Side-chain replacements in a nanobody against a bacterial four-helix bundle protein

The target, a bacterial four-helix bundle protein: MYSLKWHKNLSEEKWFNRSRGQQVLMIANELNRAKNHIVTGRTDSVNECYERAFELTDLTSSDPKWRGKLKELRRFREVLAMQYTAEKKDIRMNTLLYIHLIRLSAEASRLLFPAKTIPK

The starting nanobody: EVQLLESGGGEVQPGGSLRLSCAASGFTISDYVMSWYRQAPGKQREWVSTIDFDGDTHYAESVKGRFTISRDNAKNTLYLQMSSLRAEDTAVYYCAAALYFDYDRGPVYEEDYNYWGQGTLVTVKP

The site combined nonpolar target residues, including Leu10, Leu25, Met26, Leu111 and Leu112, with the basic Lys14, Arg18, Arg33 and Arg52. The binder met them mainly through its CDR2 and CDR3 loops. Numbering is sequential along each chain and follows no antibody scheme.

All structures and effects described here are predictions from a structural model, unverified by experiment. Each step began from the parent, meaning the best design so far, and only improvements were carried forward.

Computationally, the binder carrying Tyr100Gly bound less favorably than the parent. In CDR3, the tyrosine had rested against target Met26, Asn29, Glu30 and Arg33 and hydrogen-bonded to Glu30. Glycine only grazed Met26, suggesting that the ring supplied useful coverage of this helix.

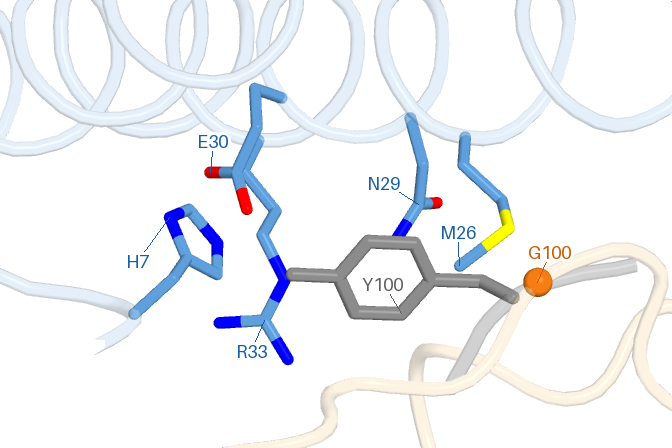
Tyr100Gly near target Met26, Asn29, Glu30 and Arg33, with the old side chain gray, the new residue orange and target residues blue. Only one of the repeated predictions is pictured each time, with dashes for its possible hydrogen bonds; the text counts only contacts that most of the models share.

The predicted affinity conferred by Phe53Glu trailed the parent's by a wide margin. This CDR2 phenylalanine had lain against target Arg18, Gln22 and Met26, and with glutamate the binder could not be placed reliably. Despite the nearby arginine, the spot appeared to suit a nonpolar ring better than a negative charge.

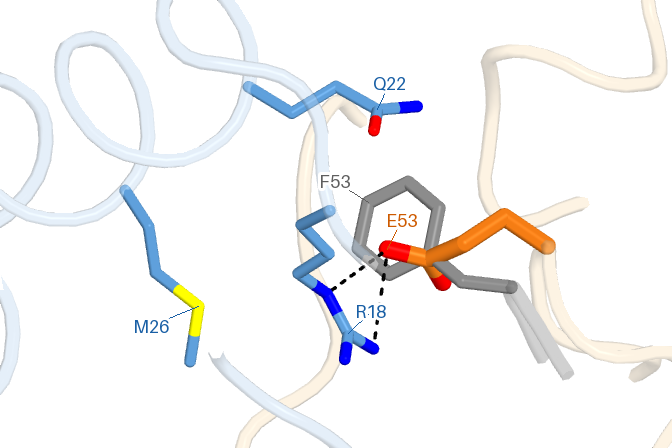
Phe53Glu with target Arg18, Gln22 and Met26.

With Tyr103Gly, the binder's modelled hold on the target loosened greatly. The CDR3 tyrosine had contacted target His7, Asn9, Leu10 and Met26, with a hydrogen bond from its backbone to Asn9. No dependable binding geometry remained, plausibly because glycine removed a broad packing surface and made the loop more flexible.

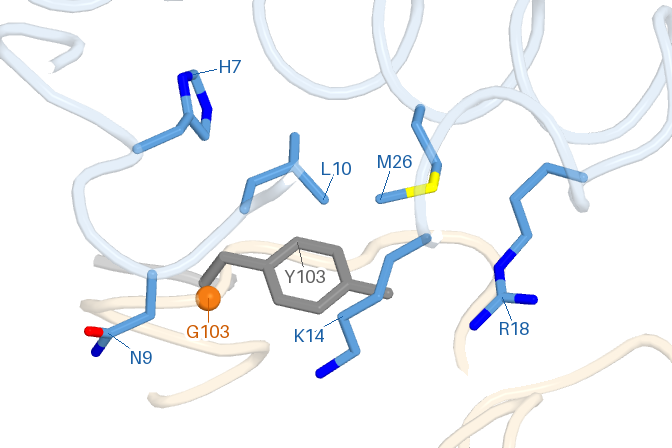
Tyr103Gly with target His7, Asn9, Leu10 and Met26.

The computed effect of Asp112Glu on affinity was beneficial, and this design became the parent. Either acid at this CDR3 position hydrogen-bonded to target Asn29 and formed a salt bridge with Arg33. Glutamate's extra methylene may have let it reach those partners with less strain. Nearby, binder Asp104 took over contact with target His7 from binder Tyr103, which also left target Asn9.

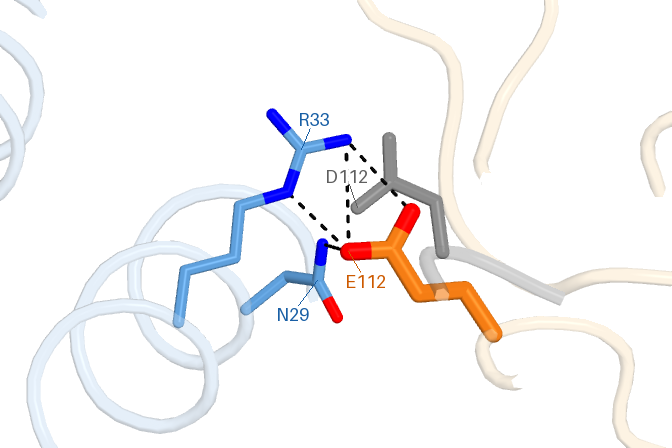
Asp112Glu with target Asn29 and Arg33.

Carrying Ser30Lys and Tyr115Leu, the nanobody was predicted to bind much like the parent, and neither replacement was kept. Binder Ser30 in CDR1 had only brushed target Gln22, while Tyr115 in CDR3 had skimmed target Leu111, Leu112 and Pro114. Neither new residue made lasting contact, consistent with both positions being peripheral.

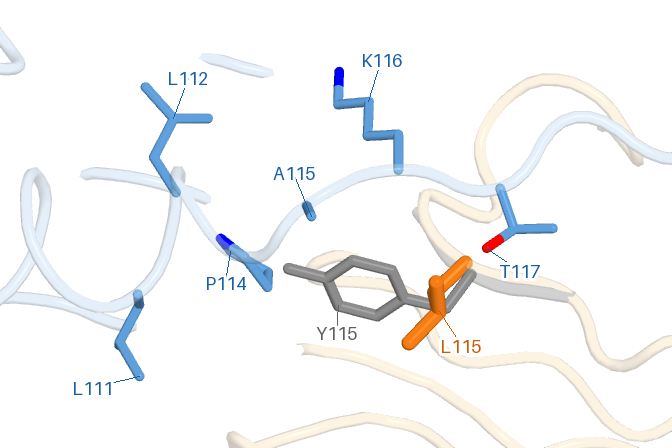
Tyr115Leu with target Leu111, Leu112 and Pro114.

Computationally, the binder carrying Tyr109Trp compared unfavorably with the parent. Both rings at this CDR3 position leaned on target Arg33, so the contacts did not explain the loss.

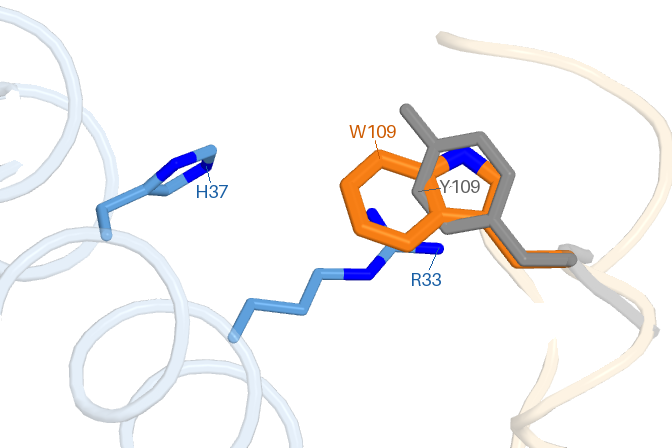
Tyr109Trp with target Arg33 and His37.

The affinity expected with Asp54Ala fell far below the parent's. The CDR2 aspartate had pressed against target Lys14 and formed a salt bridge with Arg18, which alanine scarcely reached. Binder Asp52 and Tyr103 engaged that arginine instead, but binder Phe53 and Tyr100 both lost target Met26. The original charge pair probably helped seat the neighboring rings.

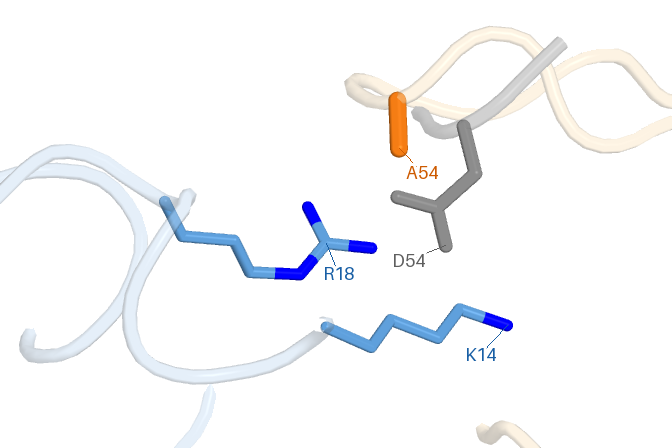
Asp54Ala with target Lys14 and Arg18.

With Asp56Ser and Tyr109Gly, the predicted hold weakened sharply. Serine in CDR2 gave up the salt bridge to target Lys14, and glycine in CDR3 gave up the packing against target Arg33. Binder Asp54 also lost its contacts with target Lys14 and Arg18. Either replacement could have caused the decline, and this step did not separate them.

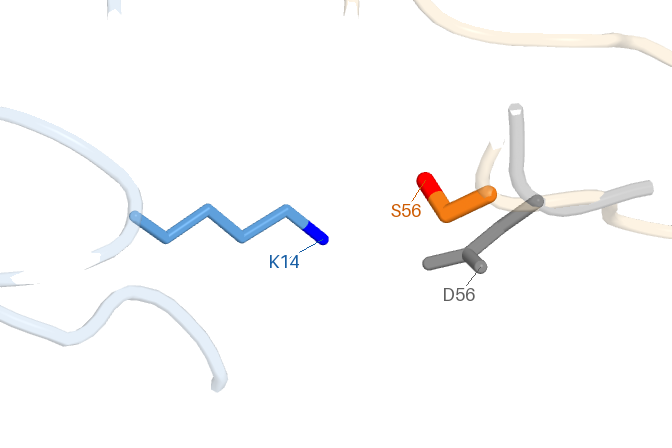
Asp56Ser with target Lys14.

The joint effect of Gly106Asn and Asn114Gln on computed affinity was favorable, and both entered the parent. Neither new CDR3 residue held steady contact with the target, although Asn114 had lightly touched target Leu112. Binder Tyr100 gained packing against target Leu25 but lost its hydrogen bond to Glu30. Binder Tyr32 lost its bond to the backbone of target Leu111, and binder Asp54 its packing against target Lys14. These shifts did not clearly explain the gain, and neither replacement could be credited alone.

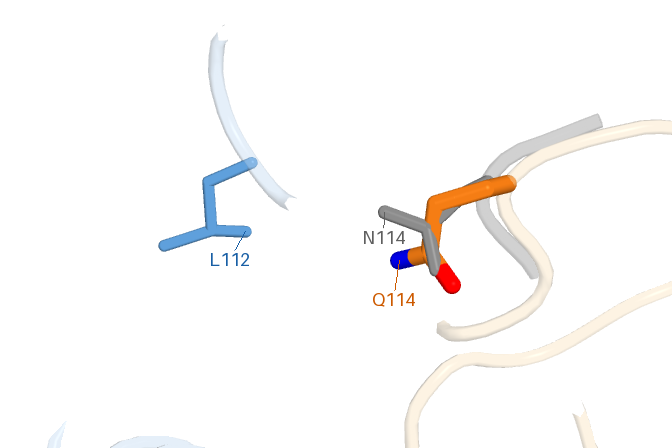
Asn114Gln with target Leu112.

Carrying Tyr103Thr, the nanobody was expected to be a far weaker binder than the parent. The tyrosine by then lay against target Leu10, Lys14, Trp15 and Met26, whereas threonine made only glancing contact with His7, Asn9 and Leu10. Binder Phe53 also came off target Met26. Together with the glycine result, this pointed to a need for the ring's size and reach, which a small hydroxyl-bearing side chain could not meet.

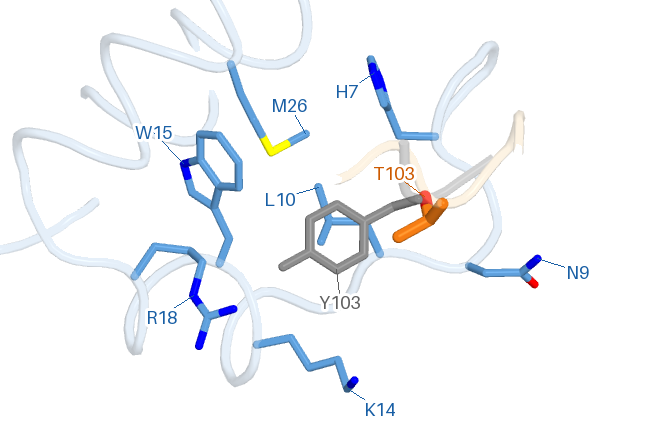
Tyr103Thr with target Leu10, Lys14, Trp15 and Met26.

Computationally, the binder carrying Ala98Ser bound more favorably than the parent and took its place. Neither residue, near the start of CDR3, made persistent contact with the target. The hydroxyl may have supported the loop's shape, but the contacts offered no explanation.

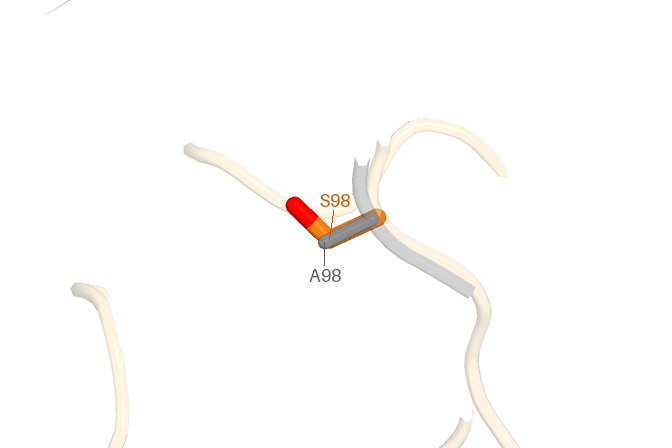
Ala98Ser, with no target residue close enough to be drawn.

The predicted affinity conferred by Pro107Arg roughly equaled the parent's, so proline stayed. Neither side chain at this CDR3 position engaged the target. Contacts elsewhere were rearranged, with binder Phe53 leaving target Gln22 and Met26 while binder Tyr100 picked up that methionine, so gains and losses may have offset each other.

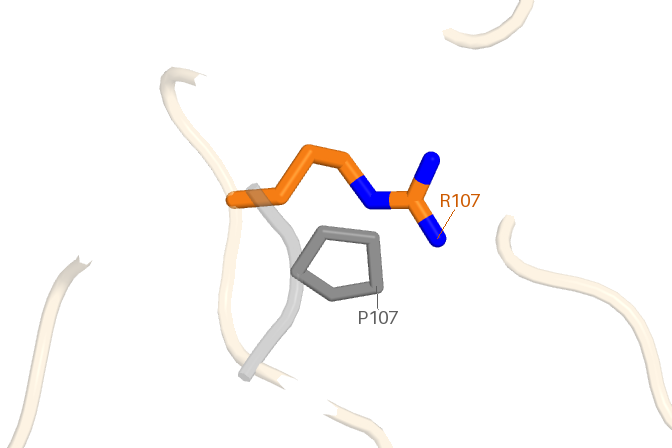
Pro107Arg, with no target residue near enough to show.

With Asp54Tyr, the modelled hold loosened severely. Tyrosine contacted target Lys14 and Asn17 and hydrogen-bonded to the Lys14 backbone, but it could not form the salt bridge to Arg18. Since both a small and a large neutral residue had fared badly here, the negative charge was probably what mattered.

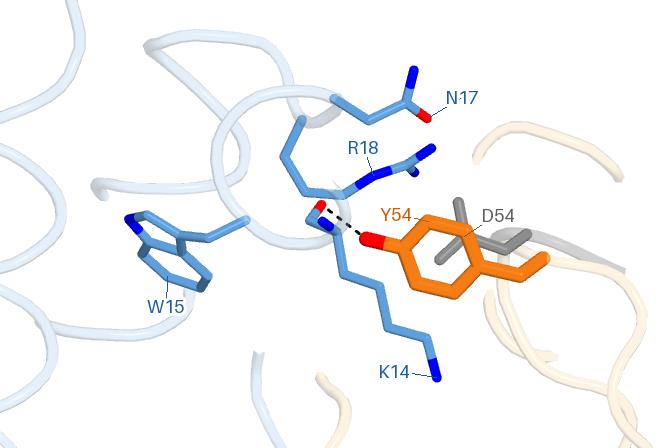
Asp54Tyr with target Lys14, Asn17 and Arg18.

The expected effect of Val108Met on affinity was detrimental. The CDR3 valine had only just reached target Arg33, and methionine found no stable partner. Binder Asp104 and Glu112 gained packing against target Arg52 and Asn29 respectively, leaving the decline unexplained by contacts.

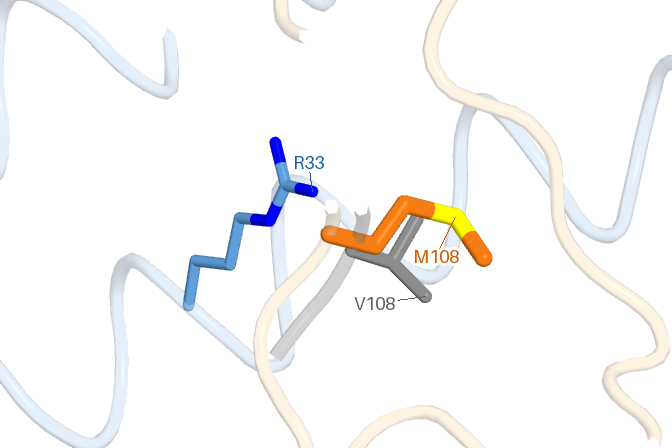
Val108Met with target Arg33.

Carrying Val108Asp, the nanobody was predicted to bind much more weakly than the parent. Aspartate formed no lasting target contact despite the site's basic character, and binder Tyr103 lost its packing against target Lys14. Both results at position 108 suggested that the compact, branched valine helped shape CDR3.

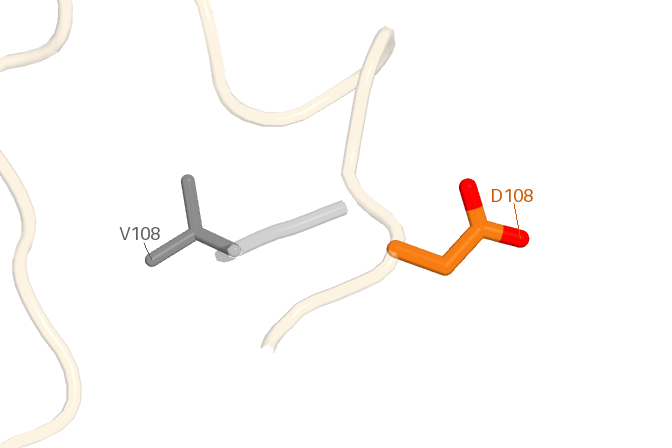
Val108Asp, with the old binder laid onto the new pose and no target residue close enough to be drawn.

Computationally, the binder carrying Phe101Val bound less well than the parent. Valine sat against target Met26, which this CDR3 phenylalanine had hardly touched, and binder Asp52 gained a salt bridge to target Lys14. Those added contacts did not account for a loss, so the ring may have had a structural role within the binder.

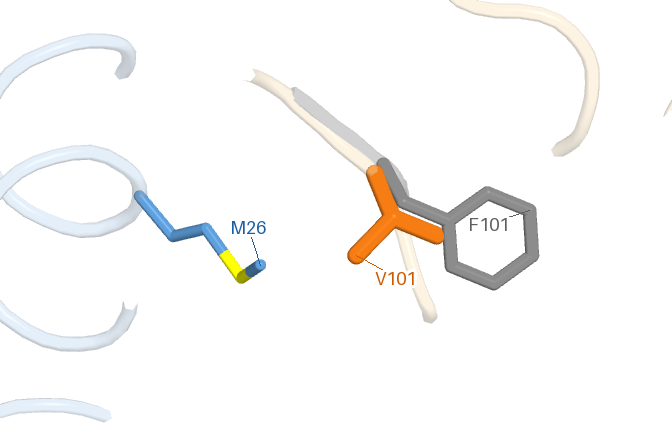
Phe101Val with target Met26.

The computed affinity conferred by Tyr100Gly and Arg105Asp together lagged far behind the parent's. Glycine surrendered the packing against target Leu25 and Asn29. Binder Arg105 had sat near the like charges of target Arg33 and Arg52, but aspartate settled against target Trp6 without pairing with either. The binder shifted, losing the Phe53 contacts with target Gln22 and Met26 and the Asp54 bridge to target Arg18. Tyr100Gly alone had hurt an earlier parent, while the charge reversal's own contribution remained unknown.

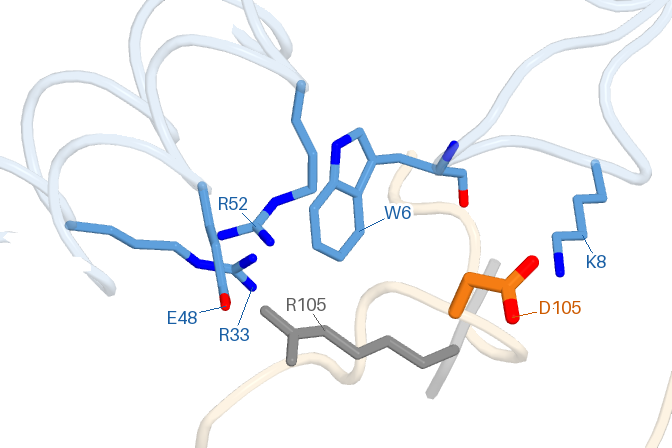
Arg105Asp with target Trp6, Arg33, Glu48 and Arg52.

The best design overall carried Ala98Ser, Gly106Asn, Asp112Glu and Asn114Gln. It was predicted to bind far better than the starting nanobody, and its interface was modelled with confidence.

Its sequence was: EVQLLESGGGEVQPGGSLRLSCAASGFTISDYVMSWYRQAPGKQREWVSTIDFDGDTHYAESVKGRFTISRDNAKNTLYLQMSSLRAEDTAVYYCAASLYFDYDRNPVYEEEYQYWGQGTLVTVKP

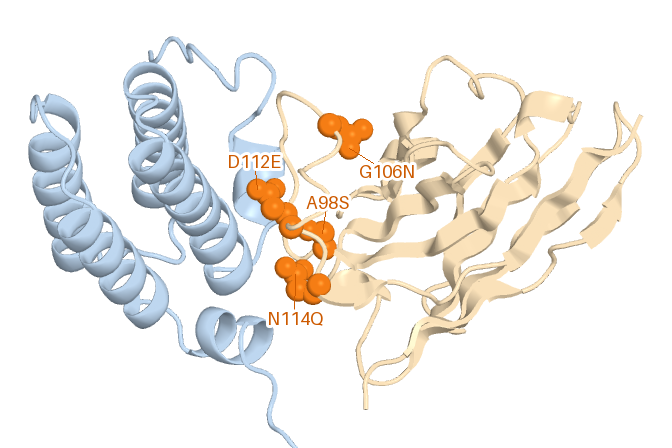
The final complex, with the target pale blue, the binder pale orange and the side chains that differ from the start as orange spheres.

The predictions favored a binder that covered the target's nonpolar surface with rings and met its basic residues with acids. Binder Phe53 lay against target Arg18, Gln22 and Met26, binder Tyr103 against target Leu10, Lys14, Trp15 and Met26, and binder Tyr100 against target Leu25 and Asn29. Among the binder's acids, the clearest preferences were Asp54 opposite target Arg18 and the longer Glu112 opposite target Asn29 and Arg33. Binder Asp56, Asp102 and Asp104 paired with target Lys14, Arg33 and Arg52 respectively, and binder Leu99 covered target Leu25, Leu111 and Leu112, although none of these was varied alone.

Away from close contact, the predictions favored binder Ser98, Asn106 together with Gln114, and keeping Phe101 and Val108. They argued against shrinking the binder's tyrosines at 100 and 103, putting an acid at 53 or 108, neutralizing Asp54, or enlarging Tyr109 to tryptophan.